Designing a nanobody against the regulatory protein munI

The surface our nanobody covered on the bacterial regulatory protein munI was a patch of helices and their connecting loops. It offered two phenylalanines and some exposed backbone, with lysine, glutamate and aspartate side chains nearby. All the structures and outcomes I describe came from computer predictions evaluated at the interface, and none was measured.

The target sequence was: MNKQTDLILIGEQIRKIRKEKGFSQEGFANFIEMNRGYYGTVERGEANVTVLNLLKILKGLDTTPNELFPPTTYRAKKNIG

The starting nanobody was: QVQLVESGGGLVQAGGSLRLSCAASGFTVSSVIMGWYRQAPGKQRELVAAILSNGRTYYADFVKGRFTISRGNAKNTVYLQMNSLSVEDTAVYYCATLGPAGGPSSGRRYWGQGTQVTVSS

A model of the two together, with the target as the first chain:
Amino acid sequence: MNKQTDLILIGEQIRKIRKEKGFSQEGFANFIEMNRGYYGTVERGEANVTVLNLLKILKGLDTTPNELFPPTTYRAKKNIG
Amino acid sequence: QVQLVESGGGLVQAGGSLRLSCAASGFTVSSVIMGWYRQAPGKQRELVAAILSNGRTYYADFVKGRFTISRGNAKNTVYLQMNSLSVEDTAVYYCATLGPAGGPSSGRRYWGQGTQVTVSS
């Protein structure tokens, strides 16, 4: 597991959801009270974003951690039978 | 049973004002981020304004200080005050939740039916 890859994937998902909801990058950063330059680095996967900053982003996107993070646990329904 | 019902649209002269209302049922408007979107003919739907549960607001750049989003929690209603309207503001305006609403098993965003705003020169 590559830390650079995980940060890029999280940043790309943040960007995707922000765009889907119609926010500009700069306007969204201001909406959640986050520095515009720093927020840009989060979307590009250049910052090792803190949990508290991720919580600000989740609240502003009105979404859940599952929408941002790759799955950390795999659950398969194969064992039902 | 989540429902969003917009009202207040209509025909208005350039420079005029309109106040849009969005009455919500099936959830509390302060429990989610509420927003106004608009769609002009032949264009993609675009976010106009949004309001956080704590009251902090977002406005698209084209608003230029002319519109104000607000909420009346006692009436479970979201408003968009639109001043200094121009022909470029002509569109159908939609109220929407930005995230899931209607309780733990809802899993979806909700949209109103839309209200037409037409600005004549």
């Amino acid at each position: 597991m590559n830390k650079q890859t995980d940060l890029i994937l999280i940043g790309e998902q943040i960007r995707k959801i922000r765009k889907e909801k119609g926010f500009s990058q700069e306007g969204f950063a201001n909406f959640i009270e986050m520095n515009r330059g720093y927020y840009g680095t989060v979307e590009r996967g250049e910052a090792n974003v803190t949990v508290l900053n991720l919580l600000k982003i989740l609240k502003g996107l009105d979404t859940t951690p599952n929408e941002l993070f790759p799955p950390t646990t795999y659950r398969a329904k194969k064992n039902i039978g | 049973q989540v429902q969003l019902v917009e009202s207040g649209g209509g025909l208005v002269q350039a420079g005029g004002s309109l106040r849009l209302s969005c009455a919500a049922s099936g959830f509390t408007v302060s429990s989610v981020i509420m927003g106004w979107y608009r769609q002009a003919p032949g264009k993609q739907r675009e976010l106009v304004a949004a309001i956080l549960s704590n009251g902090r607001t977002y406005y698209a750049d084209f608003v230029k200080g002319r519109f104000t989003i607000s909420r009346g929690n006692a009436k479970n209603t979201v408003y968009l005050q639109m001043n200094s309207l121009s022909v470029e503001d002509t569109a159908v305006y939609y109220c929407a939740t930005l995230g899931p609403a209607g309780g733990p098993s809802s899993g979806r965003r909700y949209w109103g039916q839309g209200t037409q705003v037409t600005v004549s020169s």

I number each chain sequentially, without an antibody numbering scheme. At the start, the binder's L47, A50, L52, Y58 and L98 gathered around the target's F23 and F31, while its I33 reached target D62, its Y37 met target K21, and its R56 paired with target E33. A script chose the substitutions, each time editing the best design so far, which I call the parent.

The first design combined R56T and G99R. In the binder's CDR2 loop, R56 had formed a salt bridge with target E33 and hydrogen bonds to the backbone of N30 and F31. In CDR3, G99 had grazed target K21 and D62. My guess from the prediction was that the pair greatly weakened binding. No reliable binding pose emerged, so I could not separate losing one arginine from adding another.

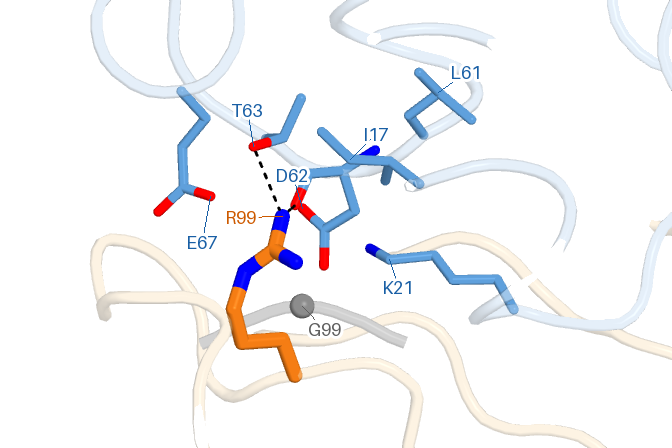
G99R is shown near target K21, D62 and E67, with the old side chain gray, the new one orange and target residues blue. Only one of the repeated predictions is pictured each time, with dashes for its possible hydrogen bonds; the text goes by what most predictions agree on, which may be fewer bonds.

Next came R56G and G99Y, replacing the same salt-bridging arginine and lightly touching glycine. Now, when it came to this pair, predicted binding got far worse. The model could not place the binder with confidence. Lost polar contacts, crowding by the tyrosine, or both could have been responsible.

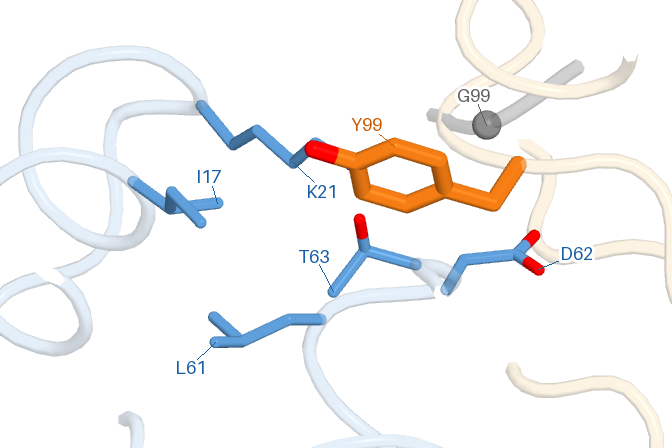
G99Y is laid onto the parent's pose near target K21, L61 and D62.

Then came V32R in CDR1 and P100K in CDR3, where both old residues had only brushed target D62. As far as predicted binding went, the pair was beneficial, and this became the parent. K100 now lay against target E67, and binder A50 gained contact with target F31. Positive charges plausibly suited this acidic edge, though neither substitution was tested alone.

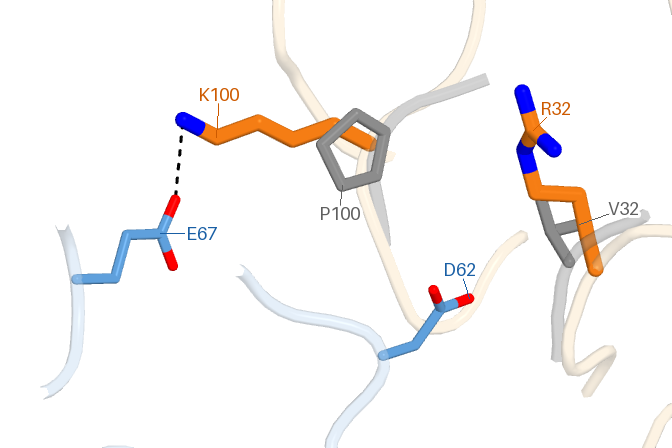
P100K and V32R are shown with target D62 and E67.

R109H changed a CDR3 arginine that had skimmed target E20 and K21. With it in place, the binder was predicted to fall far short of the parent. The histidine rested against K21, so closer contact was not enough. Perhaps the long, positive arginine had supplied an attraction to E20 that a mostly neutral histidine could not.

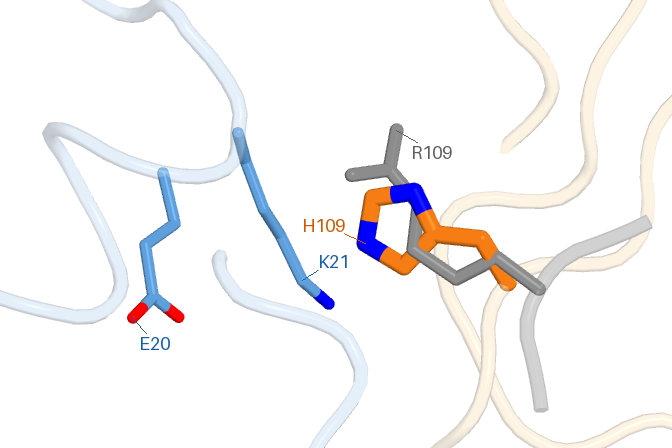
R109H is shown with target E20 and K21.

The next design paired Y58R with R109Y. Binder Y58 had covered target F23, G27 and F31 and hydrogen-bonded to the backbone of S24, while R109 had sat at the fringe of E20 and K21. Against the target, this variant showed a large loss in computed affinity. It had no dependable pose. Trading an aromatic ring for a charge beside two phenylalanines looked costly, but R109Y could also have contributed.

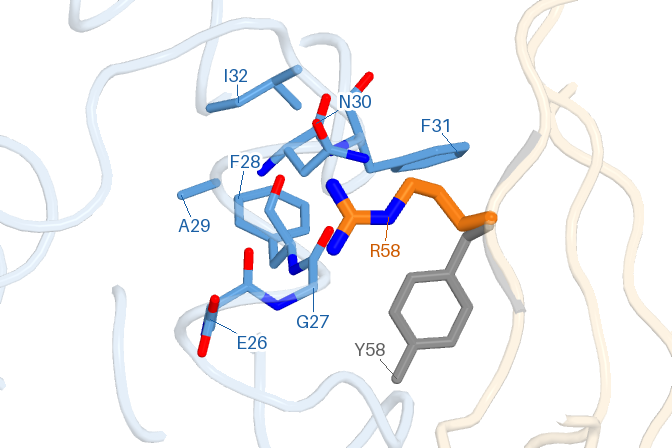
Y58R is laid onto the parent's pose near target G27, N30 and F31.

I51T altered a CDR2 residue that had made only glancing contact with target F31. My reading of the prediction was that binding was about unchanged, and the parent stayed. Threonine touched F31 just as lightly, suggesting that this side chain contributed little to the interface.

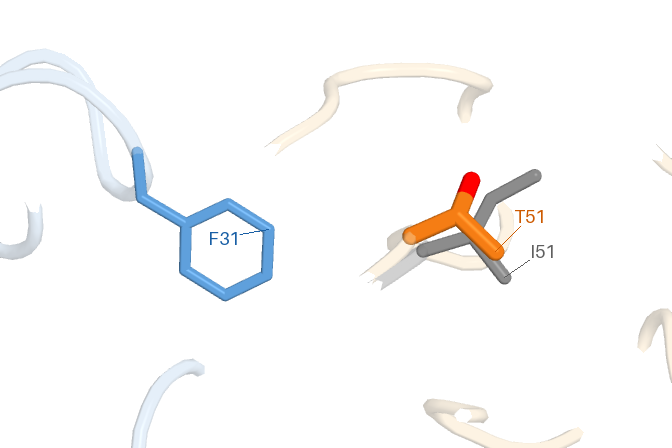
I51T is shown with target F31.

T57S and Y58A came together. Binder T57 had grazed target F31, while Y58 had spanned F23, G27 and F31 and bonded to the S24 backbone. When it came to these two, modelled binding got much worse. No convincing pose remained. I suspected the loss of the tyrosine's ring and hydroxyl, although the pairing left that unproven.

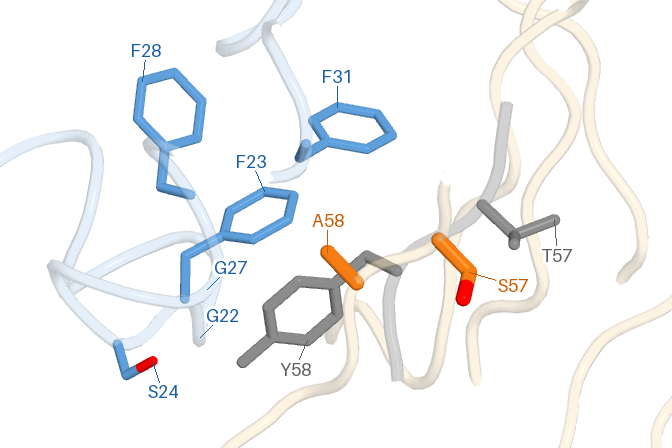
Y58A and T57S are shown with target F23, S24, G27 and F31.

R109T returned to the binder arginine beside target E20 and K21. As far as binding went, it was predicted to be strongly detrimental. Threonine kept no consistent contact with the target. As with histidine, the lost charge may have mattered, but the arginine's faint contacts hardly explained so large an effect.

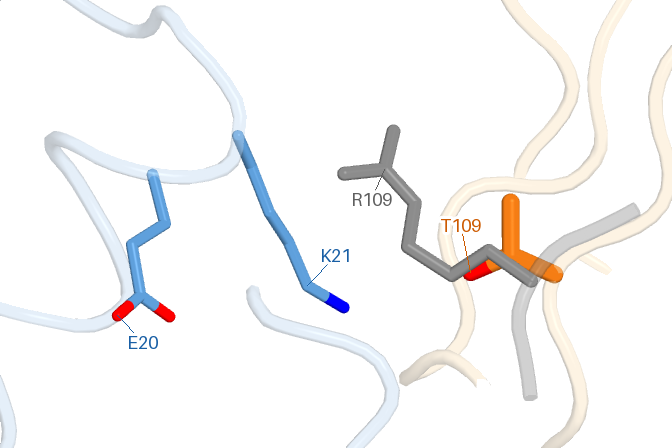
R109T is shown with target E20 and K21.

R56L replaced the binder arginine that had bonded to the backbone of target N30 and F31 and paired with E33. With leucine in place, the modelled binder appeared to underperform the parent badly. Leucine still touched E33 but made no polar bonds, and binder I33 lost contact with target F31. I inferred that this site needed a side chain able to donate hydrogen bonds.

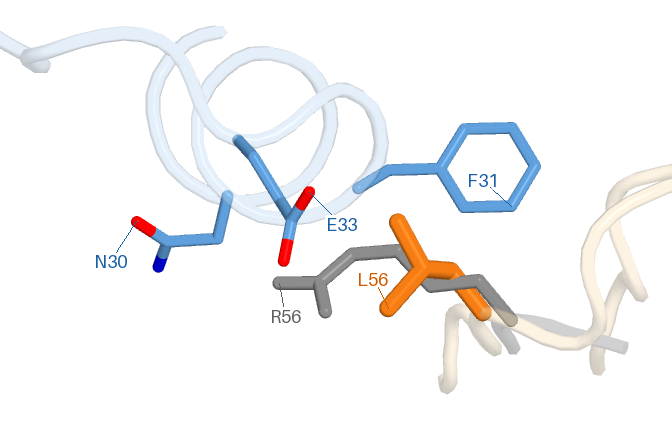
R56L is shown with target N30, F31 and E33.

L52S shortened a CDR2 residue that had leaned on target F31. For this variant, the result was a gain in predicted affinity, and it became the parent. Serine still contacted F31, while binder R56 lost its hydrogen bond to that residue's backbone. A smaller side chain may have eased the fit, but the contacts did not explain the gain.

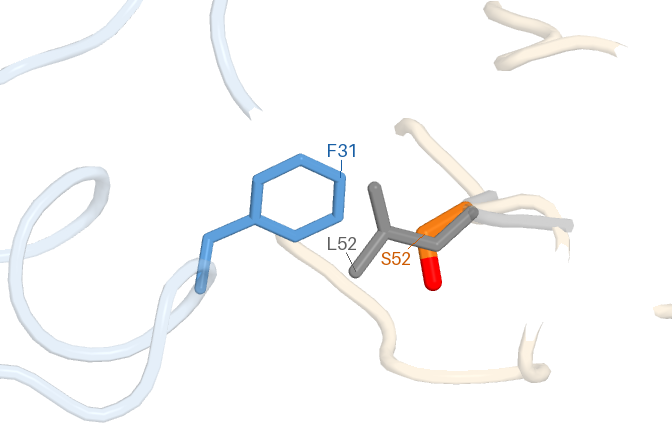
L52S is shown with target F31.

S52W and G103Y followed, changing that serine against target F31 and a CDR3 glycine with no lasting target contact. My guess from the model was that they sharply weakened binding. The binder could not be placed reliably. Crowding by tryptophan would fit a preference for something small at position 52, though the tyrosine could have disturbed CDR3.

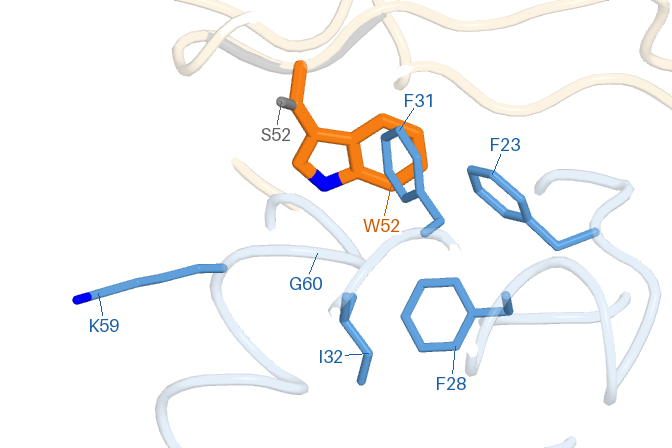
S52W is laid onto the parent's pose near target F23, F28 and F31.

Next were R32K and L98H. In this parent, binder R32 had formed a salt bridge with target D62, while L98 had rested on target F23 and used its backbone to hydrogen-bond to K21. Now, for this pair, computed binding got far worse. K32 made no stable contact. H98 left F23, touching target K21 and D62 and hydrogen-bonding to K21 and the L61 backbone. Binder Y37 also lost its packing against K21, and R109 lost a salt bridge it had by then formed with target E20. The new polar bonds apparently could not repay these combined losses.

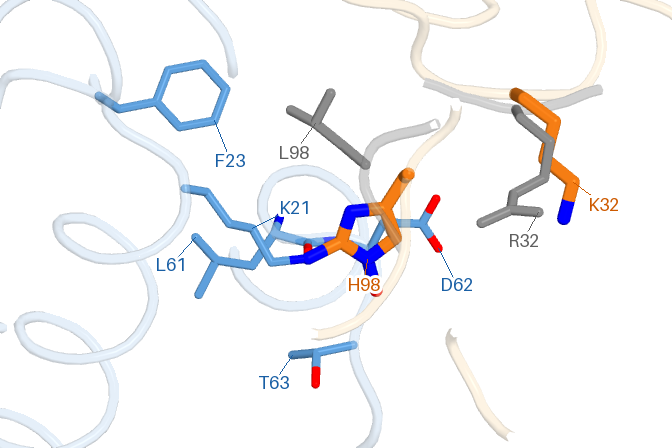
L98H and R32K are shown with target K21, F23, L61 and D62.

R56N replaced an arginine that, in this parent, had hydrogen-bonded to target N30 and lain against F31 and E33. As far as predicted binding went, it was neutral, and it was not carried forward. Asparagine touched both F31 and E33, hydrogen-bonding to E33 and the F31 backbone. Compared with leucine in the earlier parent, this suggested that hydrogen bonding mattered more here than charge.

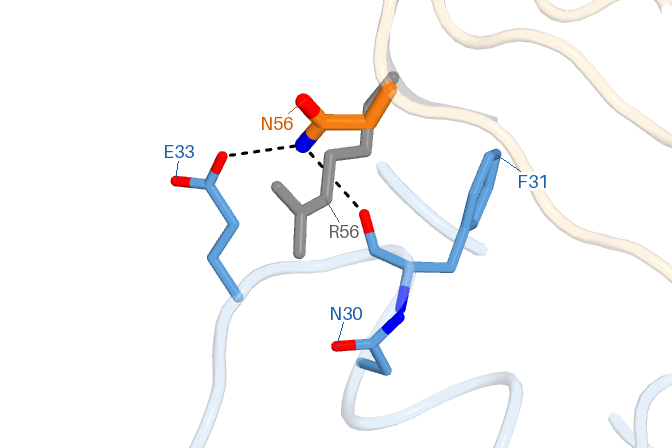
R56N is shown with target N30, F31 and E33.

Another design combined S31N with R56N. Binder S31, in CDR1, had made no regular target contact, while R56 had met target N30, F31 and E33. With both in place, the binder was predicted roughly to match the parent, which was retained. Binder N31 stayed uninvolved, and N56 again bonded to target E33 and the F31 backbone, probably standing in for arginine as before.

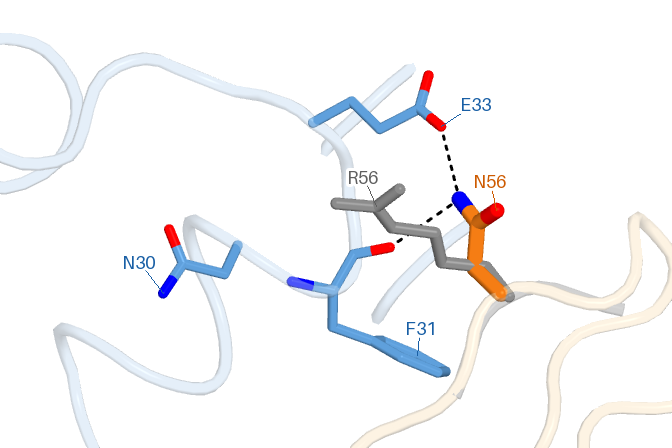
R56N, from the design that also carried S31N, is shown with target N30, F31 and E33.

I33F enlarged a CDR1 residue that had nestled against target F31 and G60. This variant showed a large loss in predicted affinity. The phenylalanine contacted target D62 instead. Binder R32 lost its salt bridge to D62, and at target K21 both the packing of Y37 and a backbone hydrogen bond from G99 disappeared. The ring was probably too bulky, shifting its neighbours.

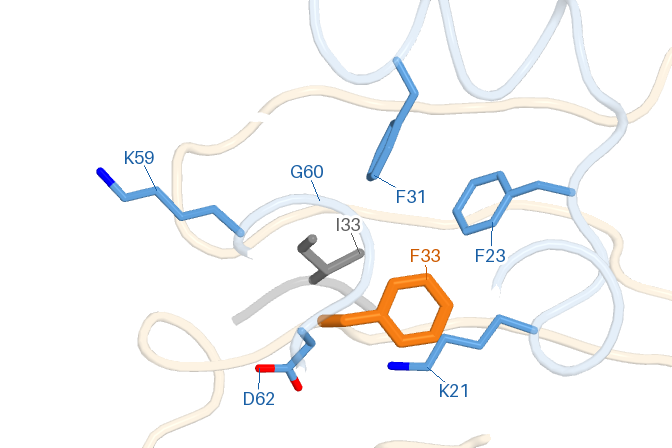
I33F is shown with target K21, F31, G60 and D62.

R56P and R109Q replaced two binder arginines. R56 had bonded to target N30 and touched F31 and E33, while R109 had paired with target E20, close to the like charge of K21. My expectation from the model was that the pair weakened binding. Proline only grazed F31 and E33, glutamine held no persistent contact, and binder G99 lost its backbone bond to K21. Missing polar contacts at either site could have accounted for it.

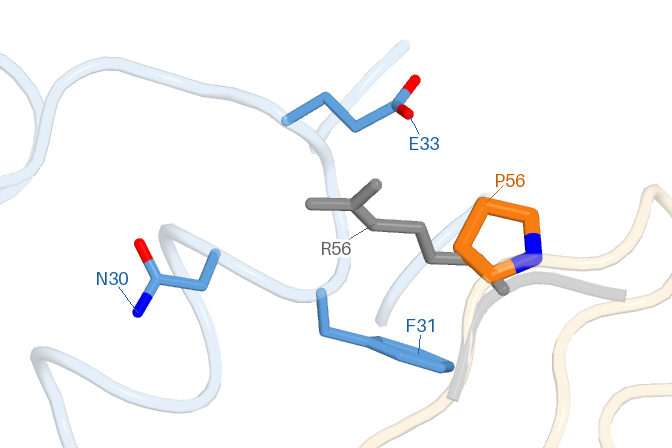
R56P is shown with target N30, F31 and E33.

I33V trimmed the binder isoleucine that had sat against target F31 and G60. When it came to this substitution, predicted binding got better, and it was kept. Valine held on to F31 and contacted D62, adding a backbone hydrogen bond to it, while binder L98 gained packing against target K21. The binder gave up the contacts of A50 with F31 and K100 with E67, along with the G99 bond to K21. Given the phenylalanine result, I inferred that less bulk let CDR1 settle more comfortably.

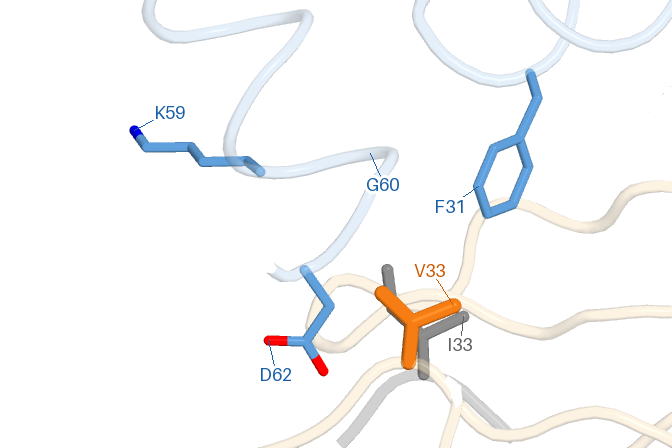
I33V is shown with target F31, G60 and D62.

That design was the best overall. It carried V32R, I33V, L52S and P100K, had a confidently modelled interface, and was predicted to bind far better than the starting nanobody.

Its sequence was: QVQLVESGGGLVQAGGSLRLSCAASGFTVSSRVMGWYRQAPGKQRELVAAISSNGRTYYADFVKGRFTISRGNAKNTVYLQMNSLSVEDTAVYYCATLGKAGGPSSGRRYWGQGTQVTVSS

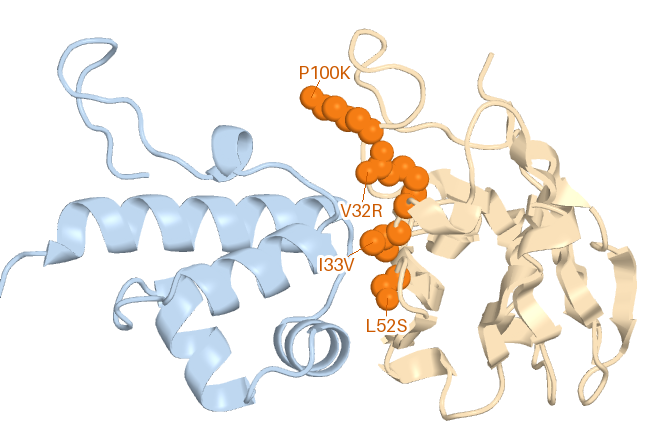
The final complex is shown with the target pale blue, the binder pale orange and the side chains that differ from the start as orange spheres.

So what did this target want? The predictions favored a binder that covered target F23 and F31 with an aromatic Y58 and nonpolar L47, A50 and L98, and held target K21 through Y37 and the L98 backbone. That part rested on contacts and paired substitutions, since none of those residues was changed alone. Beside target F31, they favored small side chains, valine at binder position 33 and serine at 52. At position 56 they favored a hydrogen-bond donor, arginine or asparagine, facing target E33 and the nearby backbone. They also favored positive charge near the acidic edges, with R32 and K100 introduced together near target D62 and E67, and R109 retained near E20. The things to avoid, on these predictions, were a bulky ring at binder position 33 and probably 52, a purely nonpolar side chain at 56, and the loss of R109 or, less certainly, Y58 and L98.